User: The target is a DJ-1/PfpI family protein from Bacillota.

Target sequence: MRKVLIFIADGTEEVEVITVVDYLRRAEIQVDLVSVMDKKEVIGAHDIKIIADKLISEVEGENYDAVYSPGGLPGAYHIRDNKKAISIIQEMAKEEKIVSALCAAPIVLDEAGLLESKNFTCYPGFEGNIKTGNHKTDITVKDGKVITGRGPAIAASLAFELIEELLGIDKRKEIENDTLFTMLMAEK

Starting minibinder sequence: GKFVRIDKRQFLRWFKRAIRRAERSGDPEKKEKLKQYAREFLDAFRRNFGGDDVPELARLLEAILN

Folding the sequences together gives this model.
């Protein structure tokens, strides 16, 4: 069974966490919510309390097939500044596992040195905080094992990219239909 | 690519909310860390937004930091 690590922190964008974990679990992917703070309870950017499954001290990258950093201010900065979070992301990238970030959180991949010569996207305006890489304006960008997306409304699309990479296109289509995403996109 | 127009006050609201939360916690280290992040964001924002809006956004953000 595939397993995904999702970092969370105080000031994390709640919808970028909850949408992604909800959709991954619908696809029968195991997900650990991992706090980079000193406790499992985090308070998101919009004052929603989320209790992590684990503290970062309890996890190692070798146990996961993908890692995802959601955005939010200051959530993305807390993840970027956590040395173990960066080390896990670097280890996983070295083993050709999926590394991903949404919204402001591509600054995490930049800190890890993973955007050099890579196409990426981020929340509009945050490309100025990112020292390397080739900024694109697509809602999601996949360059090898690096997957990035633009922001809160794009969380569903990021989840579908992860599902496709981990389980294939047929599972992605199943979850897009189950969540009515296909119907939503056809409406416009 | 060309810079996308965004509502600059959204970033102020995000940082303002976080700073209020840190103030309620009574932990001065949390507040100082948030000020550091806000200054980093402001510096990056100046690079991205060149033009008329940058001085006003900078002034408003500094007011939140002080």
């Amino acid at each position: 069974m595939r397993k995904v690590l999702i970092f969370i922190a105080d000031g994390t964008e709640e919808v970028e966490v909850i949408t992604v974990v909800d959709y991954l679990r619908r696809a029968e992917i195991q997900v650990d919510l991992v706090s980079v703070m000193d406790k499992k309870e985090v308070i998101g950017a919009h004052d929603i309390k989320i209790i992590a499954d684990k503290l970062i001290s309890e996890v190692e990258g070798e146990n996961y097939d993908a890692v995802y950093s959601p955005g939010g201010l200051p959530g993305a900065y807390h993840i970027r500044d956590n040395k173990k979070a960066i080390s896990i992301i670097q280890e996983m990238a070295k083993e050709e596992k999926i590394v991903s970030a949404l919204c402001a959180a591509p600054i995490v991949l930049d800190e890890a040195g993973l955007l050099e010569s890579k196409n990426f996207t981020c929340y509009p305006g945050f490309e100025g905080n990112i020292k390397t890489g080739n900024h694109k304006t697509d809602i999601t960008v996949k360059d090898g094992k690096v997957i990035t997306g633009r922001g809160p409304a794009i969380a569903a699309s990021l989840a579908f990219e992860l599902i496709e990479e981990l389980l294939g296109i047929d599972k992605r289509k199943e979850i897009e239909n189950d969540t009515l995403f296909t119907m939503l996109m056809a409406e416009k | 690519g060309k810079f996308v127009r965004i509502d600059k006050r959204q970033f102020l609201r995000w940082f303002k909310r976080a700073i209020r939360r840190a103030e309620r916690s009574g932990d001065p280290e949390k507040k100082e860390k948030l000020k550091q992040y806000a200054r980093e964001f402001l510096d990056a924002f100046r690079r991205n937004f060149g033009g008329d809006d940058v001085p006003e956004l900078a002034r408003l953000l500094e007011a939140i930091l002080n």

Advisor: All structures and outcomes here are computed, not measured in experiments.

User: The first step pairs A18N with R47Y, at binder positions with no steady target contact. Say whether this raises predicted binding.

Advisor: It doesn't; it lowers it. The variant has no reliably predicted pose, so its contacts can't be read, and neither mutation can be blamed alone. The starting sequence remains the working design.

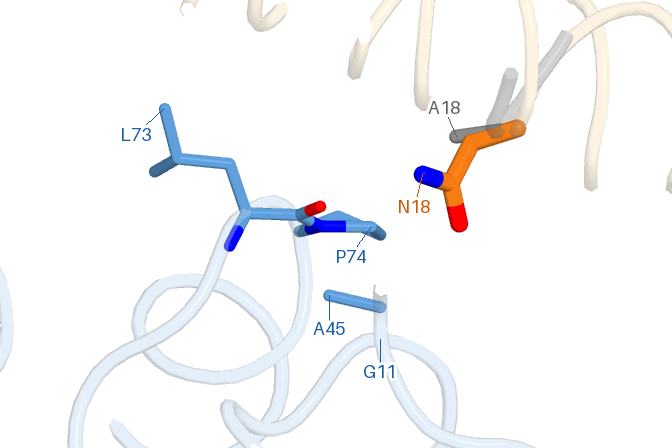
A18N, overlaid on the starting pose near target A45, L73 and P74, with the old side chain gray, the new one orange and target residues blue. Here and below, any dashes link polar atoms that lie close in one sampled model; the text follows the consensus of the predictions, so the two can differ.

User: Would K8F with W14Q be considered affinity-maturing? Binder K8, in a loop, has no stable contact, while W14, in helix 1, packs against target L73.

Advisor: Yes, the pair matures predicted affinity, and both mutations enter the working design. F8 grazes target P124, G125 and F126. Q14 lies against target A45 and L73 and hydrogen-bonds to the L73 backbone. Binder F11 and F15 also gain packing, although Y37 leaves target P74. Added nonpolar contact and the backbone bond could each help, but their shares can't be separated.

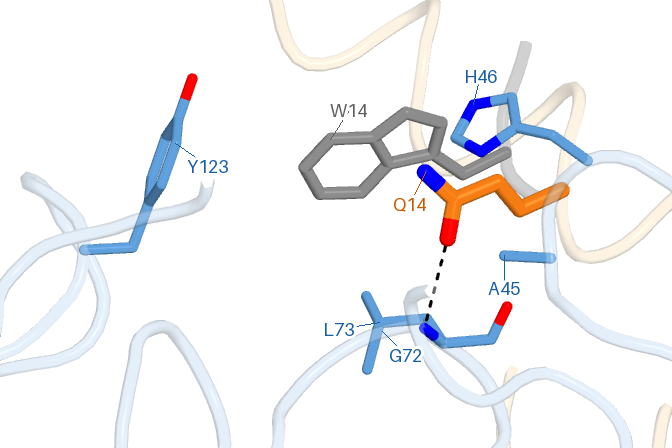
W14Q beside target A45, H46, G72, L73 and Y123.

User: Binder F41, in helix 2, rests on target L73 and F126. Does F41I make a better or a worse binder?

Advisor: A worse one, by prediction, so F41 stays. I41 keeps both partners and adds target Y77, but binder F15 loses Y77, and binder R17 and N48 lose hydrogen bonds to the target backbone. The branched side chain may unsettle the surrounding fit.

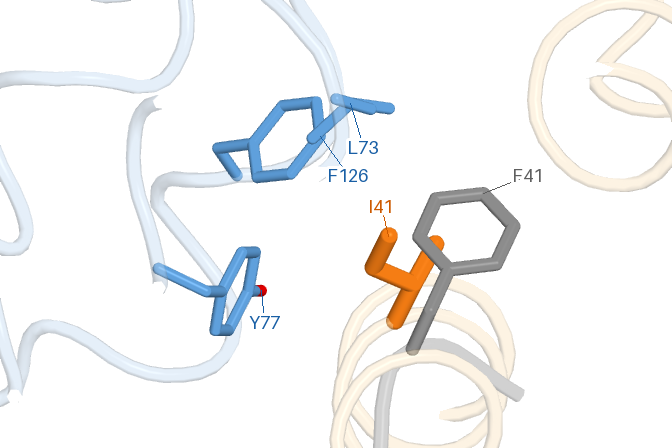
F41I with target L73, Y77 and F126.

User: Binder R21, in helix 1, packs against target I43 and forms a salt bridge with target D47. R21K: keep or toss?

Advisor: Toss; modelled binding worsens. Lysine preserves the salt bridge but loses I43. Charge alone seems insufficient here, and arginine's broad, flat tip probably supplies useful packing.

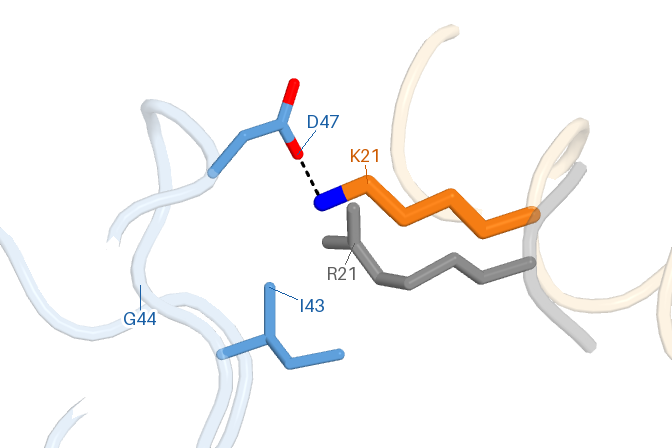
R21K near target I43, G44 and D47.

User: Does F41S with R47H improve predicted binding? Binder F41 sits on target L73 and F126, and binder R47 only brushes target G128 and N129.

Advisor: No; it is neither better nor worse, and the working design stands. S41 hydrogen-bonds to target Y77 and still touches F126, while H47 packs on G128. Binder F45 gains target G125 and F126. These contacts may offset the missing ring, though serine's own effect isn't isolated.

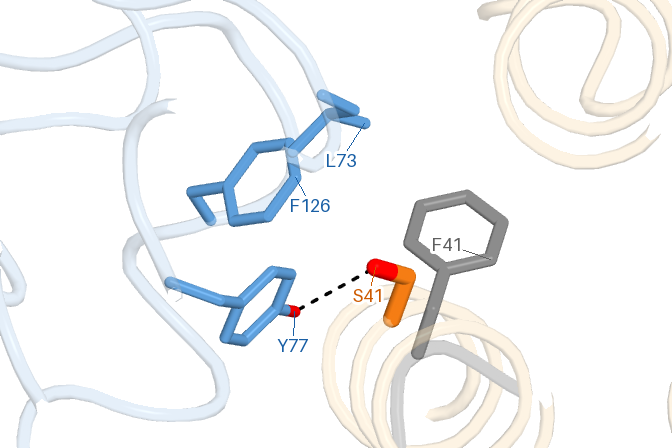
F41S among target L73, Y77 and F126.

User: Binder Q14 touches target A45 and L73 and bonds to the L73 backbone. Say whether Q14Y raises predicted binding.

Advisor: It doesn't; binding is about flat, and Q14 stays. Tyrosine keeps the packing and trades the backbone bond for packing and a hydrogen bond with target H46. Elsewhere, binder Q10 loses its bond to target Y123, among other losses, so the changes may cancel.

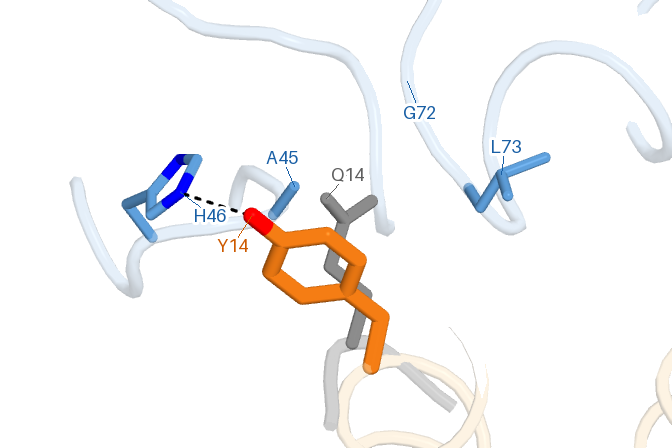
Q14Y next to target A45, H46, G72 and L73.

User: Would Q14F, replacing that same glutamine on target A45 and L73, be affinity-maturing?

Advisor: No, computed affinity stays about level, so Q14 is retained. Phenylalanine packs against target A45, H46 and L73 without a hydrogen bond. Both aromatic variants suggest that extra packing can substitute for glutamine's backbone bond.

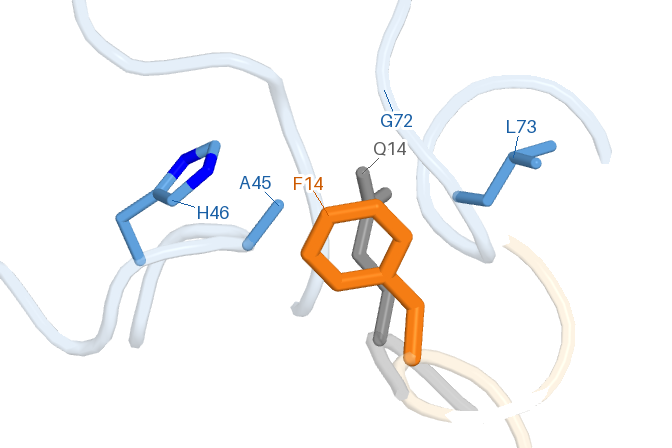
Q14F alongside target A45, H46, G72 and L73.

User: Binder F15, in helix 1, contacts target L73, P74 and Y77. Could you assess whether F15L makes a better or a worse binder?

Advisor: A far better binder in the predictions, and F15L joins the working design. Leucine holds L73 and P74 but gives up Y77. Binder F8 now packs on target G125 and F126, while binder F41, N48 and F49 lose contacts in that region. The smaller side chain may let the helix seat more comfortably, though the contacts don't fully explain so large a gain.

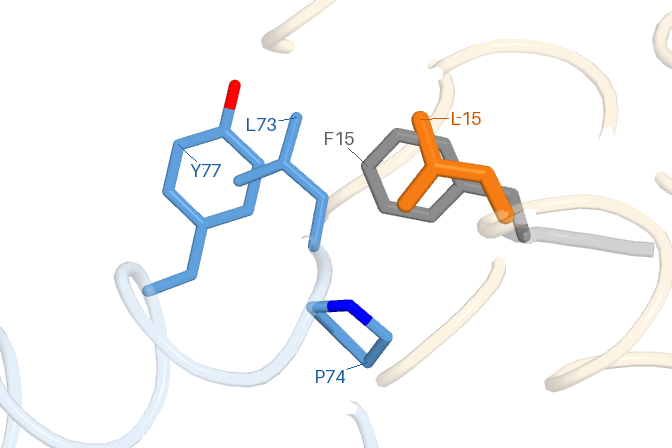
F15L with target L73, P74 and Y77.

User: Binder L57, in helix 3, has no lasting contact with the target. L57A: keep or toss?

Advisor: Toss; predicted binding worsens. Alanine makes no contact either, yet binder F8 loses target G125 and F126, and binder Y37 loses target H78. L57 may support the fold that positions those residues.

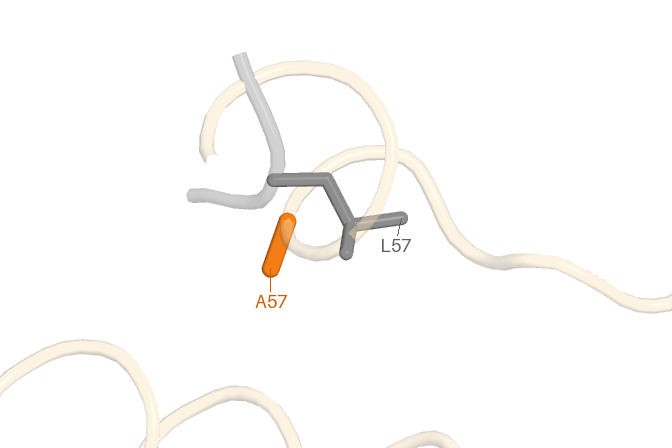
L57A, with no target residue close enough to be drawn.

User: Is G1F with Q10E an improvement? Binder G1 has no steady partner, and binder Q10, in helix 1, hydrogen-bonds to target Y123.

Advisor: No, a predicted regression, and both are dropped. F1 finds no partner, while E10 bonds to target H46 in place of Y123. Binder F8, Y37 and F45 each lose some packing. The switch of partner may matter, but this step alone can't assign the cause.

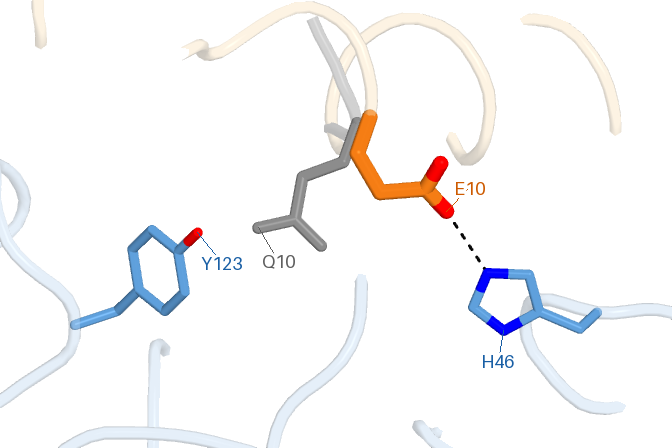
Q10E with target H46 and Y123.

User: Binder F11, in helix 1, packs against target L73, C103, Y123 and F126. Say whether F11L raises modelled binding.

Advisor: It doesn't; it lowers it sharply, so F11 stays. Leucine keeps L73 and Y123 but no longer reaches C103 or F126, and binder F8 loses its packing too. This largely hydrophobic pocket appears to need the ring's reach and flat face.

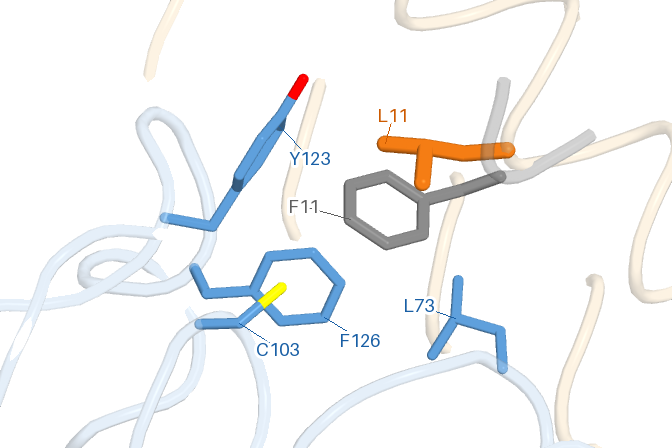
F11L amid target L73, C103, Y123 and F126.

User: Would Q10E and F11L together be affinity-maturing? In the working design, Q10 bonds to target Y123 and F11 fills that pocket.

Advisor: No, they erode predicted affinity severely and are discarded. E10 turns to target H46, and L11 again misses target C103 and F126. F11L alone already causes a large drop, so the underfilled pocket is probably the main problem.

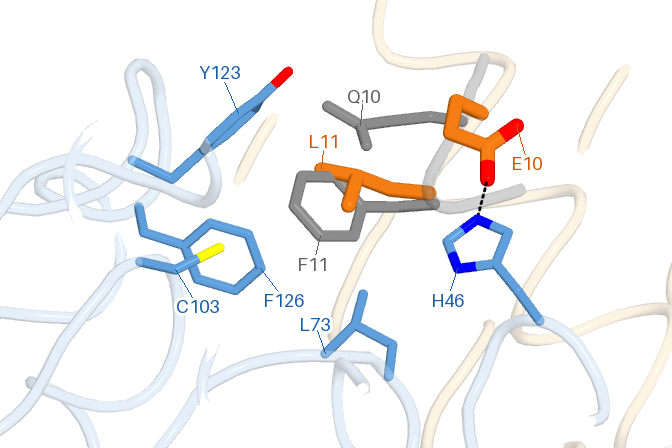
F11L and Q10E near target H46, L73, C103, Y123 and F126.

User: Does Q10E alone, changing the residue bonded to target Y123, give a better or a worse binder?

Advisor: A worse binder, as modelled, so Q10 remains. Glutamate again swaps Y123 for target H46, showing that G1F isn't needed for a decline. The neutral amide, which can donate as well as accept hydrogen bonds, seems to suit this spot better than a negative charge.

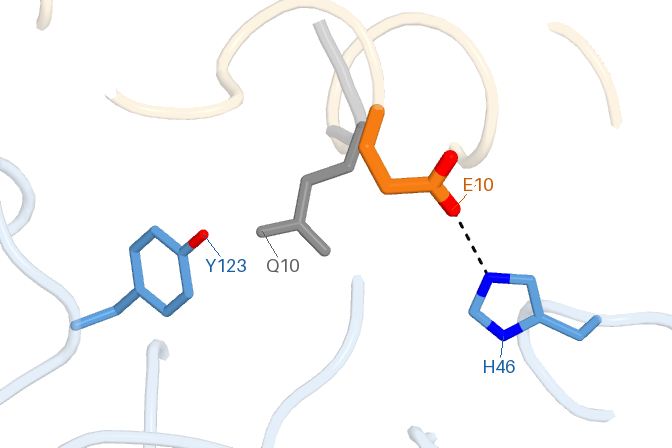
Q10E beside target H46 and Y123.

User: Binder Y37, in helix 2, lies against target P74, Y77, H78 and D81 and hydrogen-bonds to D81. Y37E: keep or toss?

Advisor: Toss; predicted binding worsens greatly. No dependable pose emerges, so the new contacts are unknown. Plausibly, glutamate removes a broad packing surface while bringing a negative charge close to target D81.

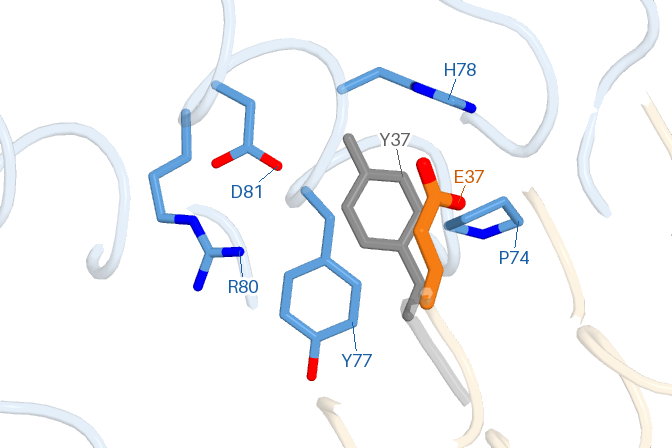
Y37E near target P74, Y77, H78, R80 and D81.

User: Binder A44, in helix 2, just skims target N129. Does A44G represent an improvement?

Advisor: No, a computed regression, and A44 is kept. Glycine lightly touches target G128 and N129, while binder F8 loses target F126 and binder Y37 loses target H78, despite some gains elsewhere. Glycine tends to destabilize helices, which may be the cost here.

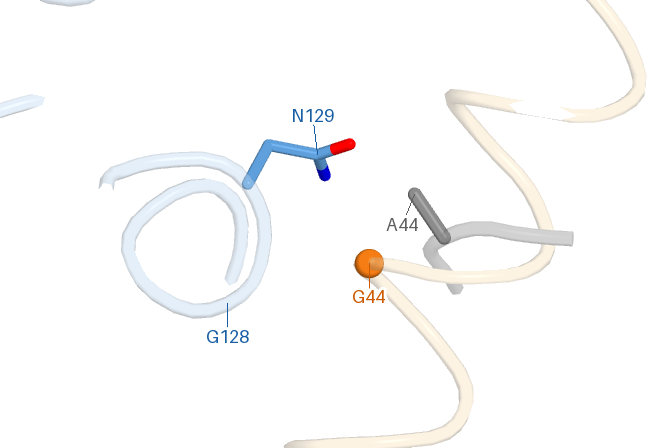
A44G next to target G128 and N129.

User: Say whether A44G combined with A63R raises predicted binding. Binder A44 skims target N129, and binder A63, in helix 3, has no regular contact.

Advisor: It doesn't; it lowers it, and neither is carried forward. G44 again makes only light contact, and R63 finds no partner. Binder K33 gains a salt bridge with target D81, but binder F8 and F11 both lose target F126. Since A44G also scores worse alone, the glycine is the likelier cause.

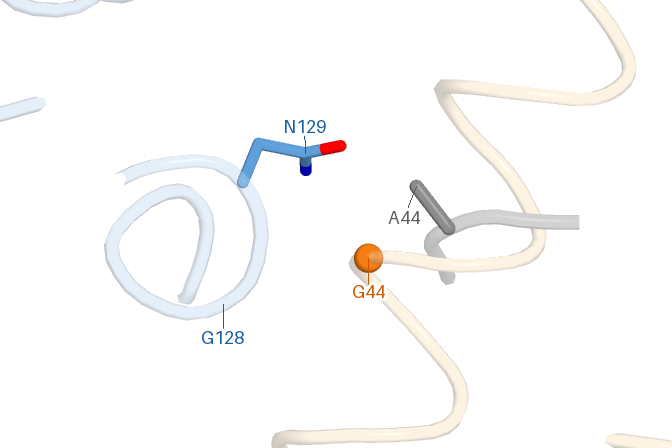
A44G with target G128 and N129.

User: Binder F45, in helix 2, packs against target F126 and N129. Would F45L be affinity-maturing?

Advisor: No, it erodes expected affinity, so F45 stays. Leucine makes no steady target contact. Binder F41 picks up F126, but that apparently doesn't replace the ring's reach at this edge of the interface.

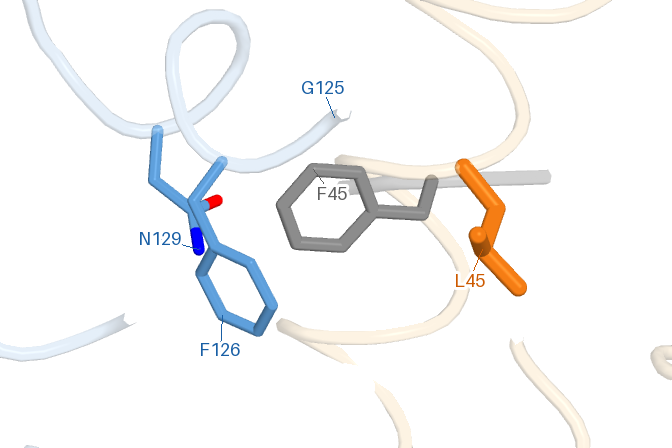
F45L near target G125, F126 and N129.

User: Binder R17, in helix 1, hydrogen-bonds to the backbone of target A45 and forms packing and a salt bridge with target D47. Does R17W make a better or a worse binder?

Advisor: A far worse one, by prediction, and R17 is retained. Tryptophan holds no stable contact with the target. A bulky, uncharged ring probably can't serve an acidic side chain and a backbone group as the long, positive arginine does.

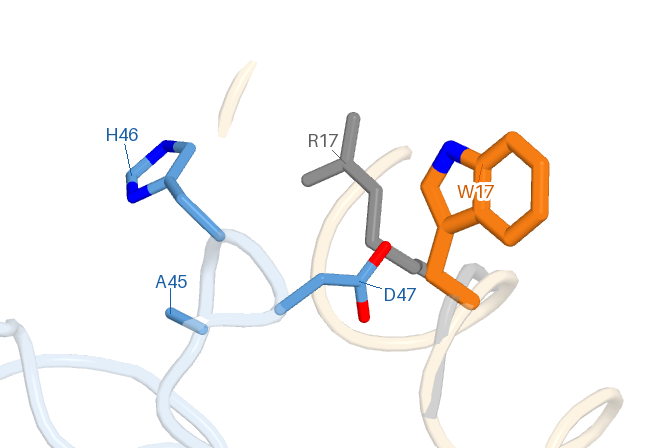
R17W beside target A45, H46 and D47.

User: Which design is best overall?

Advisor: The one carrying K8F, W14Q and F15L. It is predicted to bind far better than the starting design, with a confidently modelled interface.

Final sequence: GKFVRIDFRQFLRQLKRAIRRAERSGDPEKKEKLKQYAREFLDAFRRNFGGDDVPELARLLEAILN

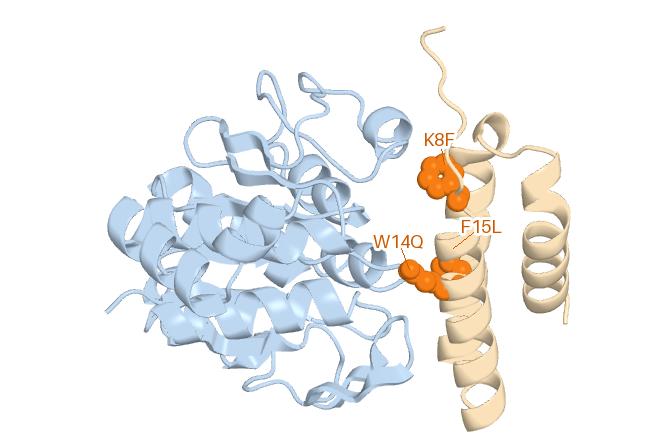
The final complex, with the target pale blue, the binder pale orange and the side chains that differ from the start as orange spheres.

User: What does this target want from a binder?

Advisor: The predictions favor nonpolar side chains of the right size around target L73, P74 and F126. Binder F11 reaches into the pocket by target C103 and Y123, and binder F45 covers target F126 and N129. Both do better than leucine, whereas position 15 strongly prefers leucine to phenylalanine. Binder Y37 supplies a ring along target P74, Y77 and H78 and a hydrogen bond to D81. Binder F8 adds packing on target G125 and F126, though its own benefit isn't isolated.

Among polar contacts, they favor binder R17 and R21 facing target D47, and neutral binder Q10 facing target Y123. Binder position 14 accepts glutamine, tyrosine or phenylalanine. Position 41 prefers phenylalanine to isoleucine, yet tolerates serine in combination with R47H.

In the binder, the predictions argue against glutamate at 10 or 37, tryptophan at 17, lysine at 21 and glycine at 44. They also disfavor trimming L57 to alanine, even though it sits away from the target.